# Nanobody swaps against a Thermus DUF6883 domain-containing protein

The target is a DUF6883 domain-containing protein from Thermus.

Target sequence: MALGFSPEAPEALEEALLRHTEEAEEVARRPGFLGQGLVLVLRGPLRGPRREVLLQSVWYLEEEGAAARLVTAYPWRGR

Starting nanobody, numbered sequentially along the chain: QVQLQESGGGLVQAGGSLRLSCAASGTLDGVVATGWYRQAPGKERELVAGISRGGGTIYADSVKGRFTISRDNAKNTVYLQMNSLKPEDTAVYYCAVEVFDEDNPNKGLYYWGQGTQVTVSS

Predicted complex (target, then binder):
């Protein structure tokens, strides 16, 4: 990844994603599958060892307050 | 795009069992959940069972204790084990996936299979 993360040290990416979720703003929130669970969309920086990007990330939670699972993420280029 | 292929339907006597399979292909990285729905003639399509990306399951009250949904991530396949079948379980069973929609994040995208007929005789 151009951000400087190493596949041999996945903890750095995991920590960067955690910080991203702490700094990001919520841009969308909706019920998931048939009103079960929650789909949460965040937008904020993902900081790598070499540089950062603005990331939009999508998470699934079984319920409010549950552990989030990453669904997808991509660099955000909109205004 | 996601393509879904259901299999495992057929004719079975009341009290019998069937296992439905839903094999998924295509772009699967945005899948939020997979579910089984059914539609009997003259009725609305209804949820039967669902399994979320996190592994949580839900069931319609009418099938709890009789049906079990499960997932094999290596095969990208979701199963519905149907035990103690009743004539009222007769329907076309559809597999569906909910996928995150980048263009409309407040709604999911749903992809559907063609359906597989389950007929339970008395």

All structures and binding effects here come from computation and are best read as plausible estimates, not measurements.

## 1. G56→N

The swap G56→N in the binder's CDR2 is predicted to leave binding about the same, and the starting design stays. G56 makes a backbone hydrogen bond to target E62, whereas asparagine only grazes that residue. Losing this bond appears to cost little here.

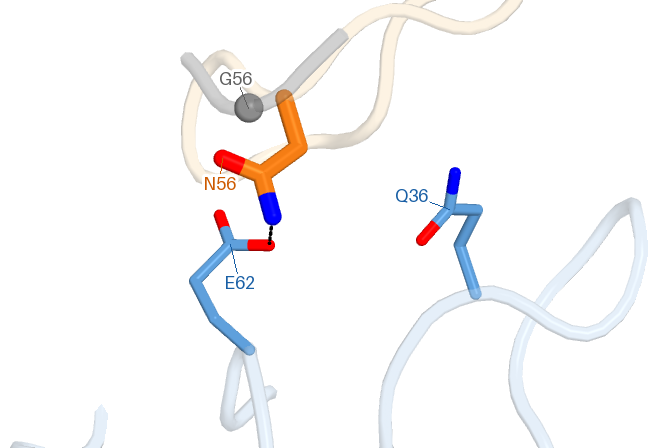
G56→N beside target Q36 and E62, with the old side chain in gray, the new one in orange and target residues in blue. Each close-up shows one of several predicted models, with close polar atoms joined by dashes; the description keeps to bonds found in a majority of the models.

## 2. P105→I

In CDR3, P105→I is predicted to strengthen binding, making this mutant the best design so far. Proline rests on target A28 and hydrogen-bonds through its backbone to target R30. Isoleucine gives up that bond but covers target V27 as well as A28, while binder A33 replaces binder Y37 against target L34. The wider nonpolar contact plausibly outweighs the lost bond.

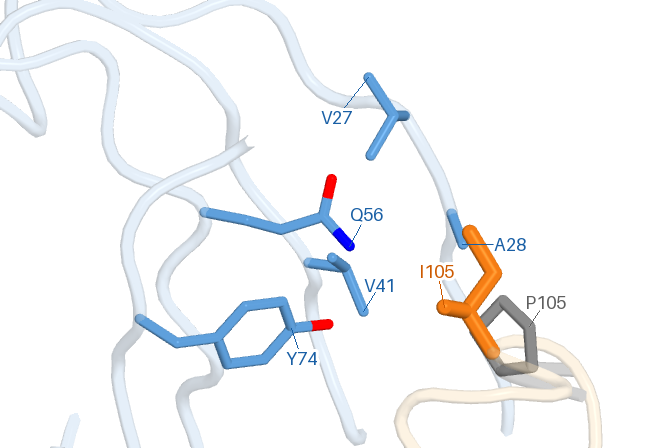
P105→I with target V27, A28, V41, Q56 and Y74.

## 3. G54→S

The CDR2 swap G54→S is predicted to weaken binding and is not kept. Both glycine and serine sit at the fringe of target Y60, E62 and R69, so the contacts do not explain the loss.

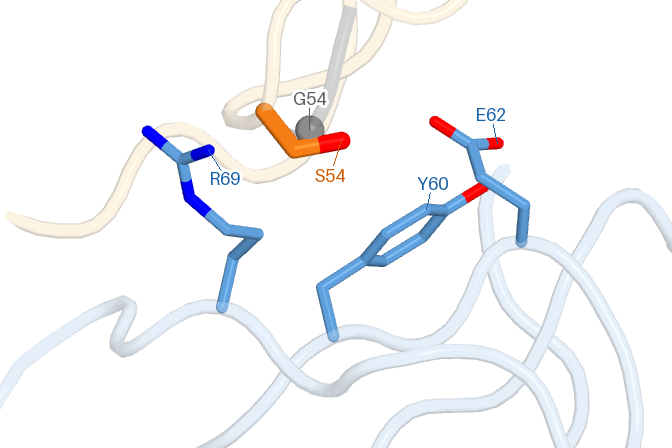
G54→S with target Y60, E62 and R69.

## 4. F100→V

F100→V in CDR3 is predicted to impair binding severely and is discarded. The phenylalanine ring lies across target V39, V41, V58 and Y74, a hydrophobic patch on the strands. With valine, the complex cannot be modelled reliably. Valine is also nonpolar but much shorter, which suggests that this patch needs reach and bulk as well as hydrophobicity.

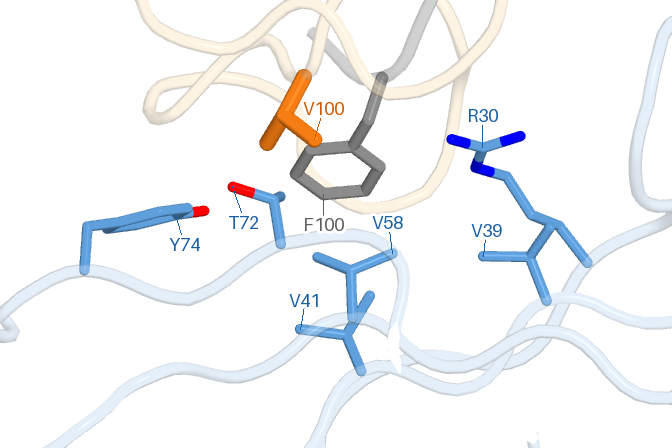
F100→V with target R30, V39, V41, V58, T72 and Y74.

## 5. R53→I

With R53→I in CDR2, binding is predicted to improve, and the swap is carried forward. Arginine leans on target V71 and hydrogen-bonds to the backbone of target L70 and V71. Isoleucine trades those bonds for packing against target Y60, R69 and V71. A branched hydrocarbon probably suits the ring and aliphatic surfaces here, and removing a positive charge beside R69 may also help.

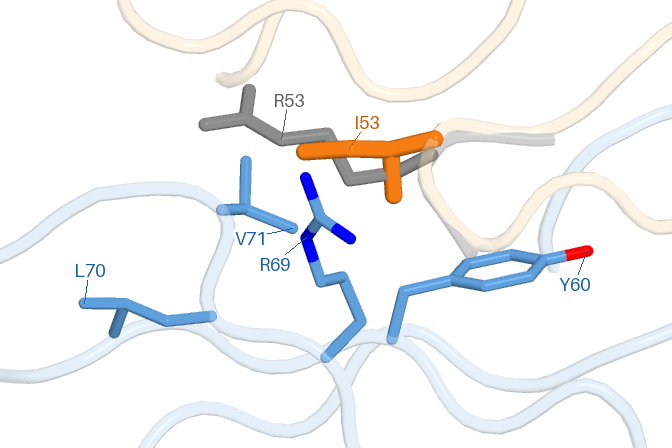
R53→I with target Y60, R69, L70 and V71.

## 6. G35→H

G35→H in CDR1 is predicted to weaken binding, so glycine stays. Glycine has only marginal contact with target F33, while histidine presses against it. The added ring may crowd a space that binder A33, E98 and others already border.

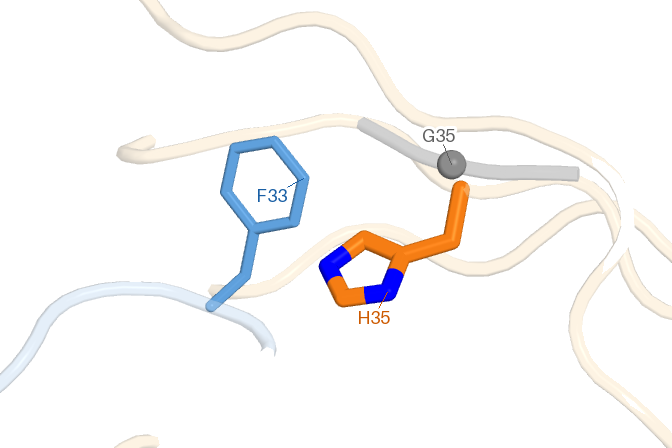
G35→H with target F33.

## 7. G30→L, T34→P and E102→N

Combining G30→L and T34→P in CDR1 with E102→N in CDR3 is predicted to weaken binding sharply, and none is retained. Beforehand, binder G30 brushes target V71 and T72, T34 brushes target F33, and E102 rests on target Y74. The mutant has no dependable modelled placement. Proline could distort the backbone at the end of CDR1, but the swaps' effects cannot be separated.

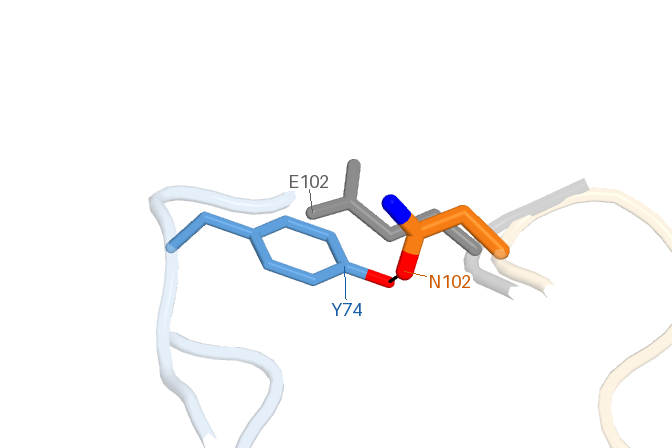
E102→N with target Y74.

## 8. E102→V

Predicted binding is essentially unchanged by E102→V in CDR3, and the best design so far stands. Valine lies against target Y74 just as glutamate does, suggesting that this contact does not depend on the negative charge.

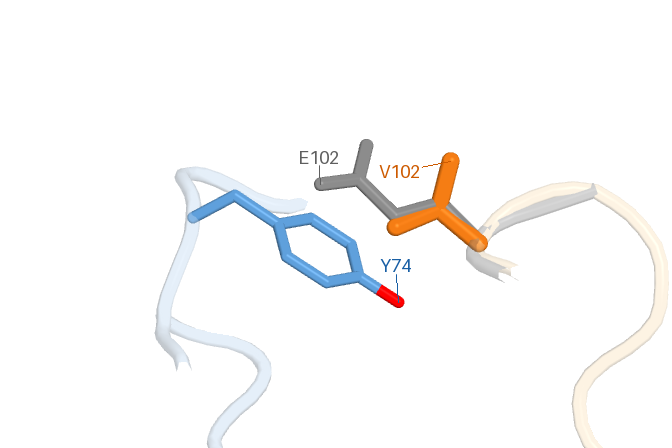
E102→V with target Y74.

## 9. V32→R, S52→D and E102→D

Together, V32→R in CDR1, S52→D in CDR2 and E102→D in CDR3 are predicted to impair binding greatly and are dropped. Binder V32 and S52 normally pack against target Y60, S52 also hydrogen-bonds to target E62, and E102 meets target Y74. No trustworthy complex emerges for the mutant. Aspartate at 52 could repel E62, and arginine at 32 could be too large and polar for its site, though neither is tested alone.

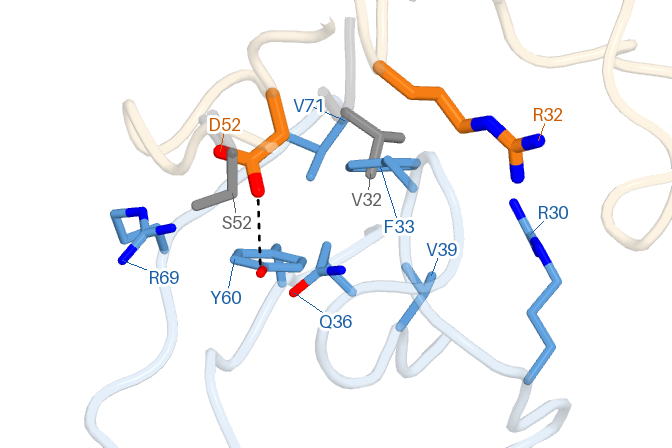
S52→D and V32→R with target R30, F33, Q36, V39, Y60, R69 and V71.

## 10. G30→K

The CDR1 swap G30→K is predicted to have little effect on binding and is not adopted. Glycine skims target V71 and T72, whereas lysine settles against T72, and binder I105 gains contact with target V41. These additions bring no evident benefit, perhaps because position 30 lies at the edge of the interface.

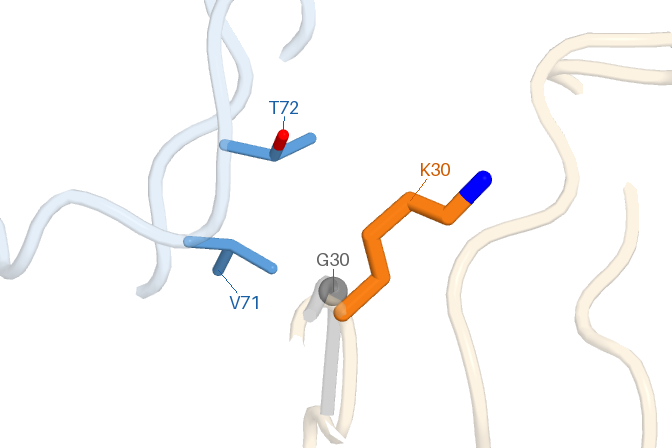
G30→K with target V71 and T72.

## 11. A33→Q, G54→S and K107→E

The mutant carrying A33→Q in CDR1, G54→S in CDR2 and K107→E in CDR3 is predicted to strengthen binding and becomes the best design so far. Binder A33 contacts target F33. Glutamine extends across target G32, F33, L34 and Y60, hydrogen-bonding to Y60 and to the backbone of target F33, L34 and Q36. Its amide can both donate and accept hydrogen bonds, which suits a loop with exposed backbone groups.

Binder S54 now packs against target Y60 and E62, and binder A96 gains contact with target F33. Position 107 stays barely in reach of target R30, although the charge reversal could be favorable. Since G54→S alone is predicted to weaken binding in mutant 3, the glutamine network is an attractive explanation, but no swap can be credited individually.

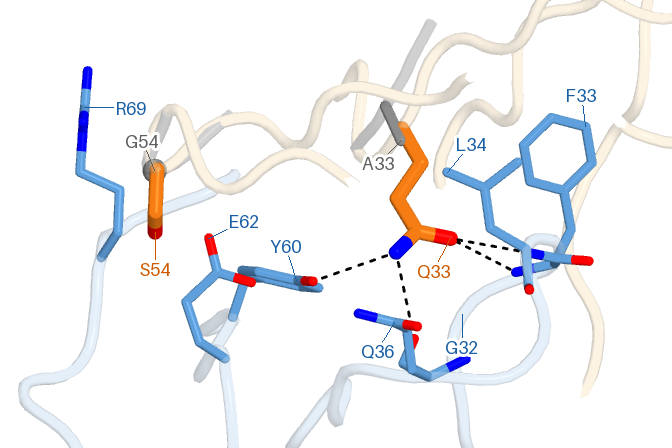
A33→Q and G54→S with target G32, F33, L34, Q36, Y60, E62 and R69.

## 12. G56→I

Binding is predicted to weaken with G56→I in CDR2, and the swap is set aside. Isoleucine packs against target E62 in place of glycine's backbone hydrogen bond, while binder E98 gains contact with target G32. Asparagine loses the same bond without a clear penalty, so the likelier problem is a branched, nonpolar side chain in this loop beside a carboxylate.

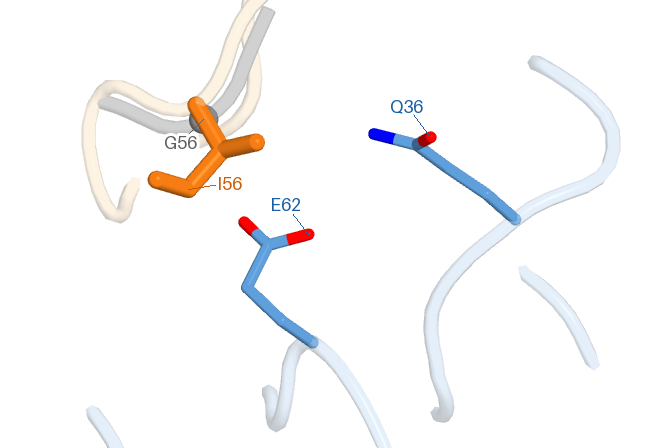
G56→I with target Q36 and E62.

## 13. S52→M

S52→M in CDR2 is predicted to impair binding markedly, so serine remains. Serine fits against target Y60 and hydrogen-bonds to target E62. Methionine keeps the Y60 contact and reaches target Q36, but loses the bond to E62, which binder S54 picks up. Binder Q33 also loses its hydrogen bonds to target Y60 and to the backbone of target F33 and Q36. The longer side chain seems to disrupt its neighbor's network.

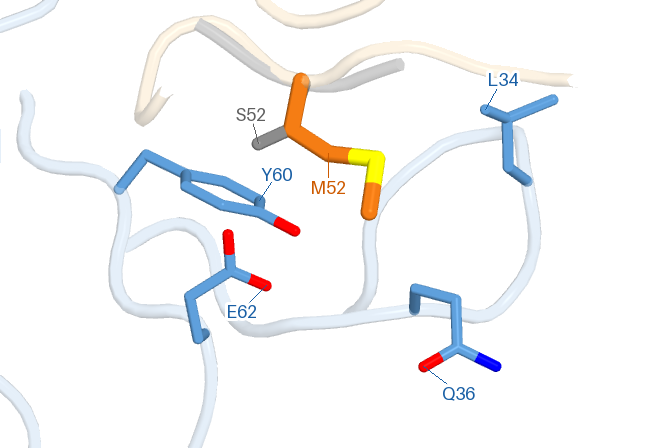
S52→M with target L34, Q36, Y60 and E62.

## 14. E102→P

E102→P in CDR3 is predicted to leave binding roughly level and is not carried forward. Proline preserves the contact with target Y74, although binder F100 slips away from target V39. Along with the valine mutant, this points to a tolerant position.

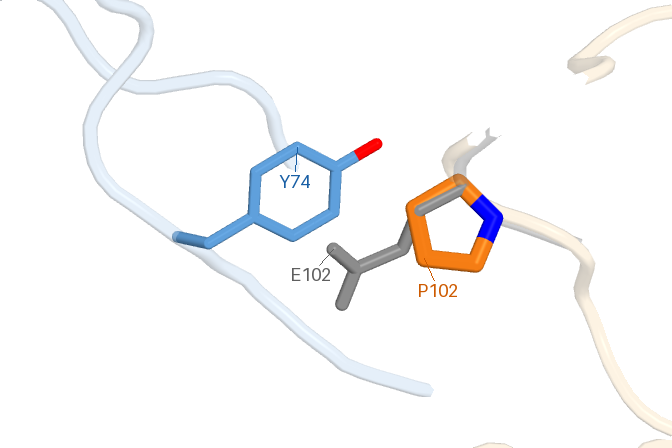
E102→P with target Y74.

## 15. Y110→D

Y110→D in CDR3 is predicted to improve binding, and it joins the best design so far. Both tyrosine and aspartate contact target F33, and binder E98 gains contact with target G32. A smaller neighbor may let E98 settle against the loop. However, that same new contact accompanies the predicted loss in mutant 12, so the contacts alone do not account for the gain.

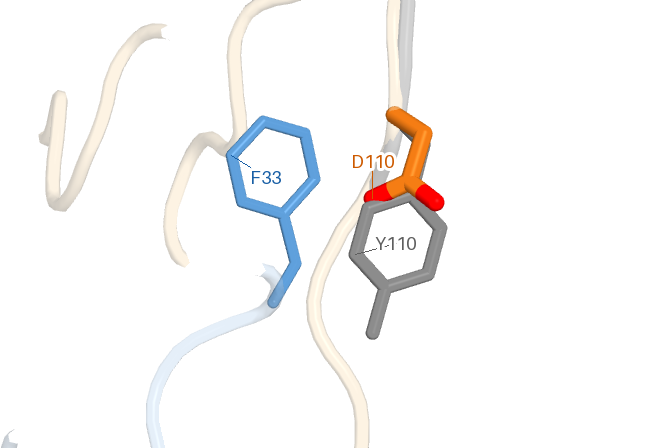
Y110→D with target F33.

## 16. Q33→A, I53→T and N106→Y

A large loss of binding is predicted for Q33→A in CDR1, I53→T in CDR2 and N106→Y in CDR3 together, and all are rejected. Alanine retains contact with target F33 but none of glutamine's hydrogen bonds. Threonine loses isoleucine's contact with target V71, keeps its Y60 and R69 contacts, including a backbone bond to R69, and adds a side-chain bond there. Tyrosine rests on target A28, which asparagine only grazes.

Binder A96 and D110 also leave target F33, while binder I58 meets target L34 and I105 forms a backbone bond to target R30. A looser hold on the F33 loop is a plausible cause, though the swaps are not isolated.

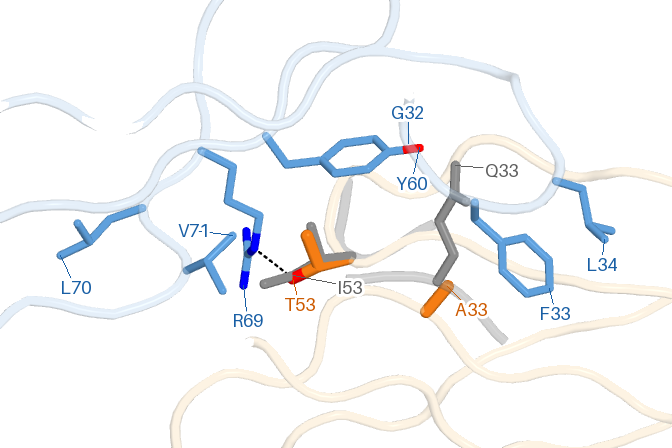
Q33→A and I53→T with target G32, F33, L34, Y60, R69, L70 and V71.

## 17. G30→K, A96→S and I105→Q

G30→K in CDR1, with A96→S and I105→Q in CDR3, is predicted to weaken binding, and the combination is not kept. Lysine again reaches target T72, and serine preserves alanine's contact with target F33. Glutamine keeps isoleucine's contact with target A28, adds target V41 and hydrogen-bonds to target Q56. Binder I58 gains target L34, but binder F100 loses target Y74. Because G30→K is about neutral in mutant 10, the more polar CDR3 residues are the likelier cause, perhaps by unsettling nonpolar packing.

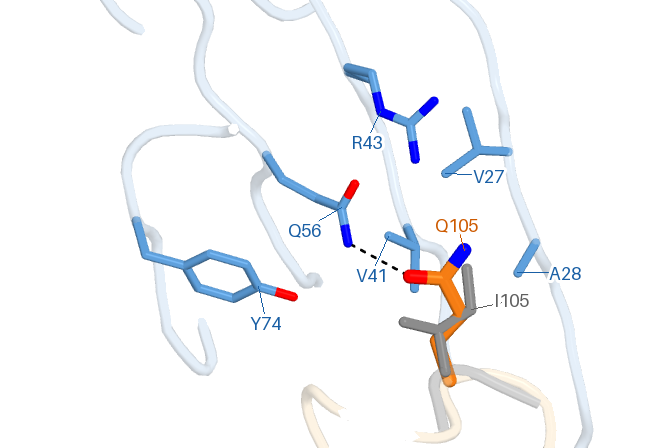
I105→Q with target V27, A28, V41, R43, Q56 and Y74.

## 18. E98→R

The CDR3 swap E98→R is predicted to weaken binding drastically, and glutamate is retained. E98 forms a salt bridge with target R30, packs against target G32 and F33, and hydrogen-bonds to the F33 backbone. Arginine keeps only the F33 packing and probably repels R30. Binder A96 and D110 lose target F33, and Q33 loses its packing on target Y60. New contacts from binder V32 to target F33 and V71, and a backbone bond from I105 to R30, evidently do not compensate.

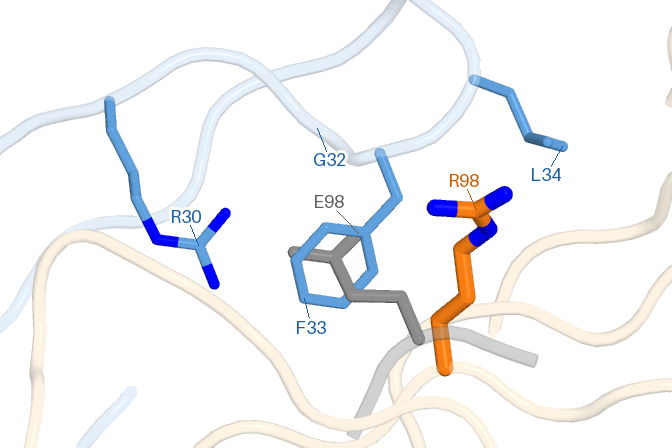
E98→R with target R30, G32, F33 and L34.

## The final design

The best design overall is mutant 15, which carries A33→Q, R53→I, G54→S, P105→I, K107→E and Y110→D. It is predicted to bind far more strongly than the starting nanobody, and its interface is modelled with confidence.

Final sequence: QVQLQESGGGLVQAGGSLRLSCAASGTLDGVVQTGWYRQAPGKERELVAGISISGGTIYADSVKGRFTISRDNAKNTVYLQMNSLKPEDTAVYYCAVEVFDEDNINEGLDYWGQGTQVTVSS

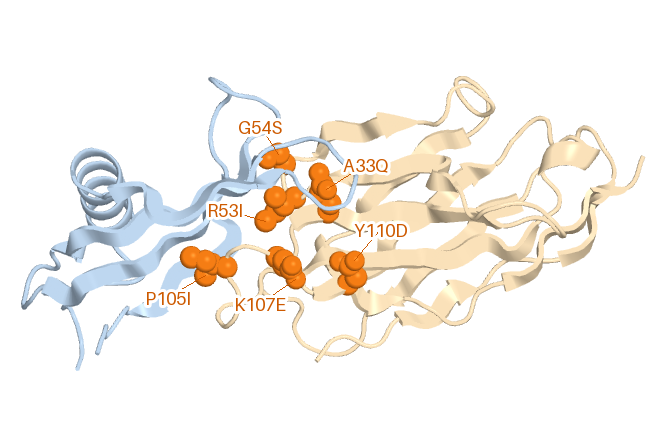
The final complex, with the target in pale blue, the binder in pale orange and side chains that differ from the start as orange spheres.

## What this target wants from a binder

The predictions favor a large aromatic side chain at binder position 100, covering target V39, V41, V58 and Y74, and glutamate at 98, pairing with target R30 and the F33 backbone. They also favor a small hydrogen-bonding serine at 52, beside target Y60 and E62. Glutamine at 33 ties the target's F33 loop to Y60, although its benefit is seen only in combination. Isoleucine is favored at 53, against target Y60, R69 and V71, and at 105, against target A28. Aspartate is preferred to tyrosine at 110, for less clear reasons.

Binder position 102 tolerates valine or proline, and 30 tolerates lysine, without predicted gain. The predictions argue against shrinking 100, reversing the charge at 98, adding bulk at 35 or 52, and placing a branched nonpolar residue at 56. Serine at 54 is disfavored alone and is carried only alongside Q33 and E107.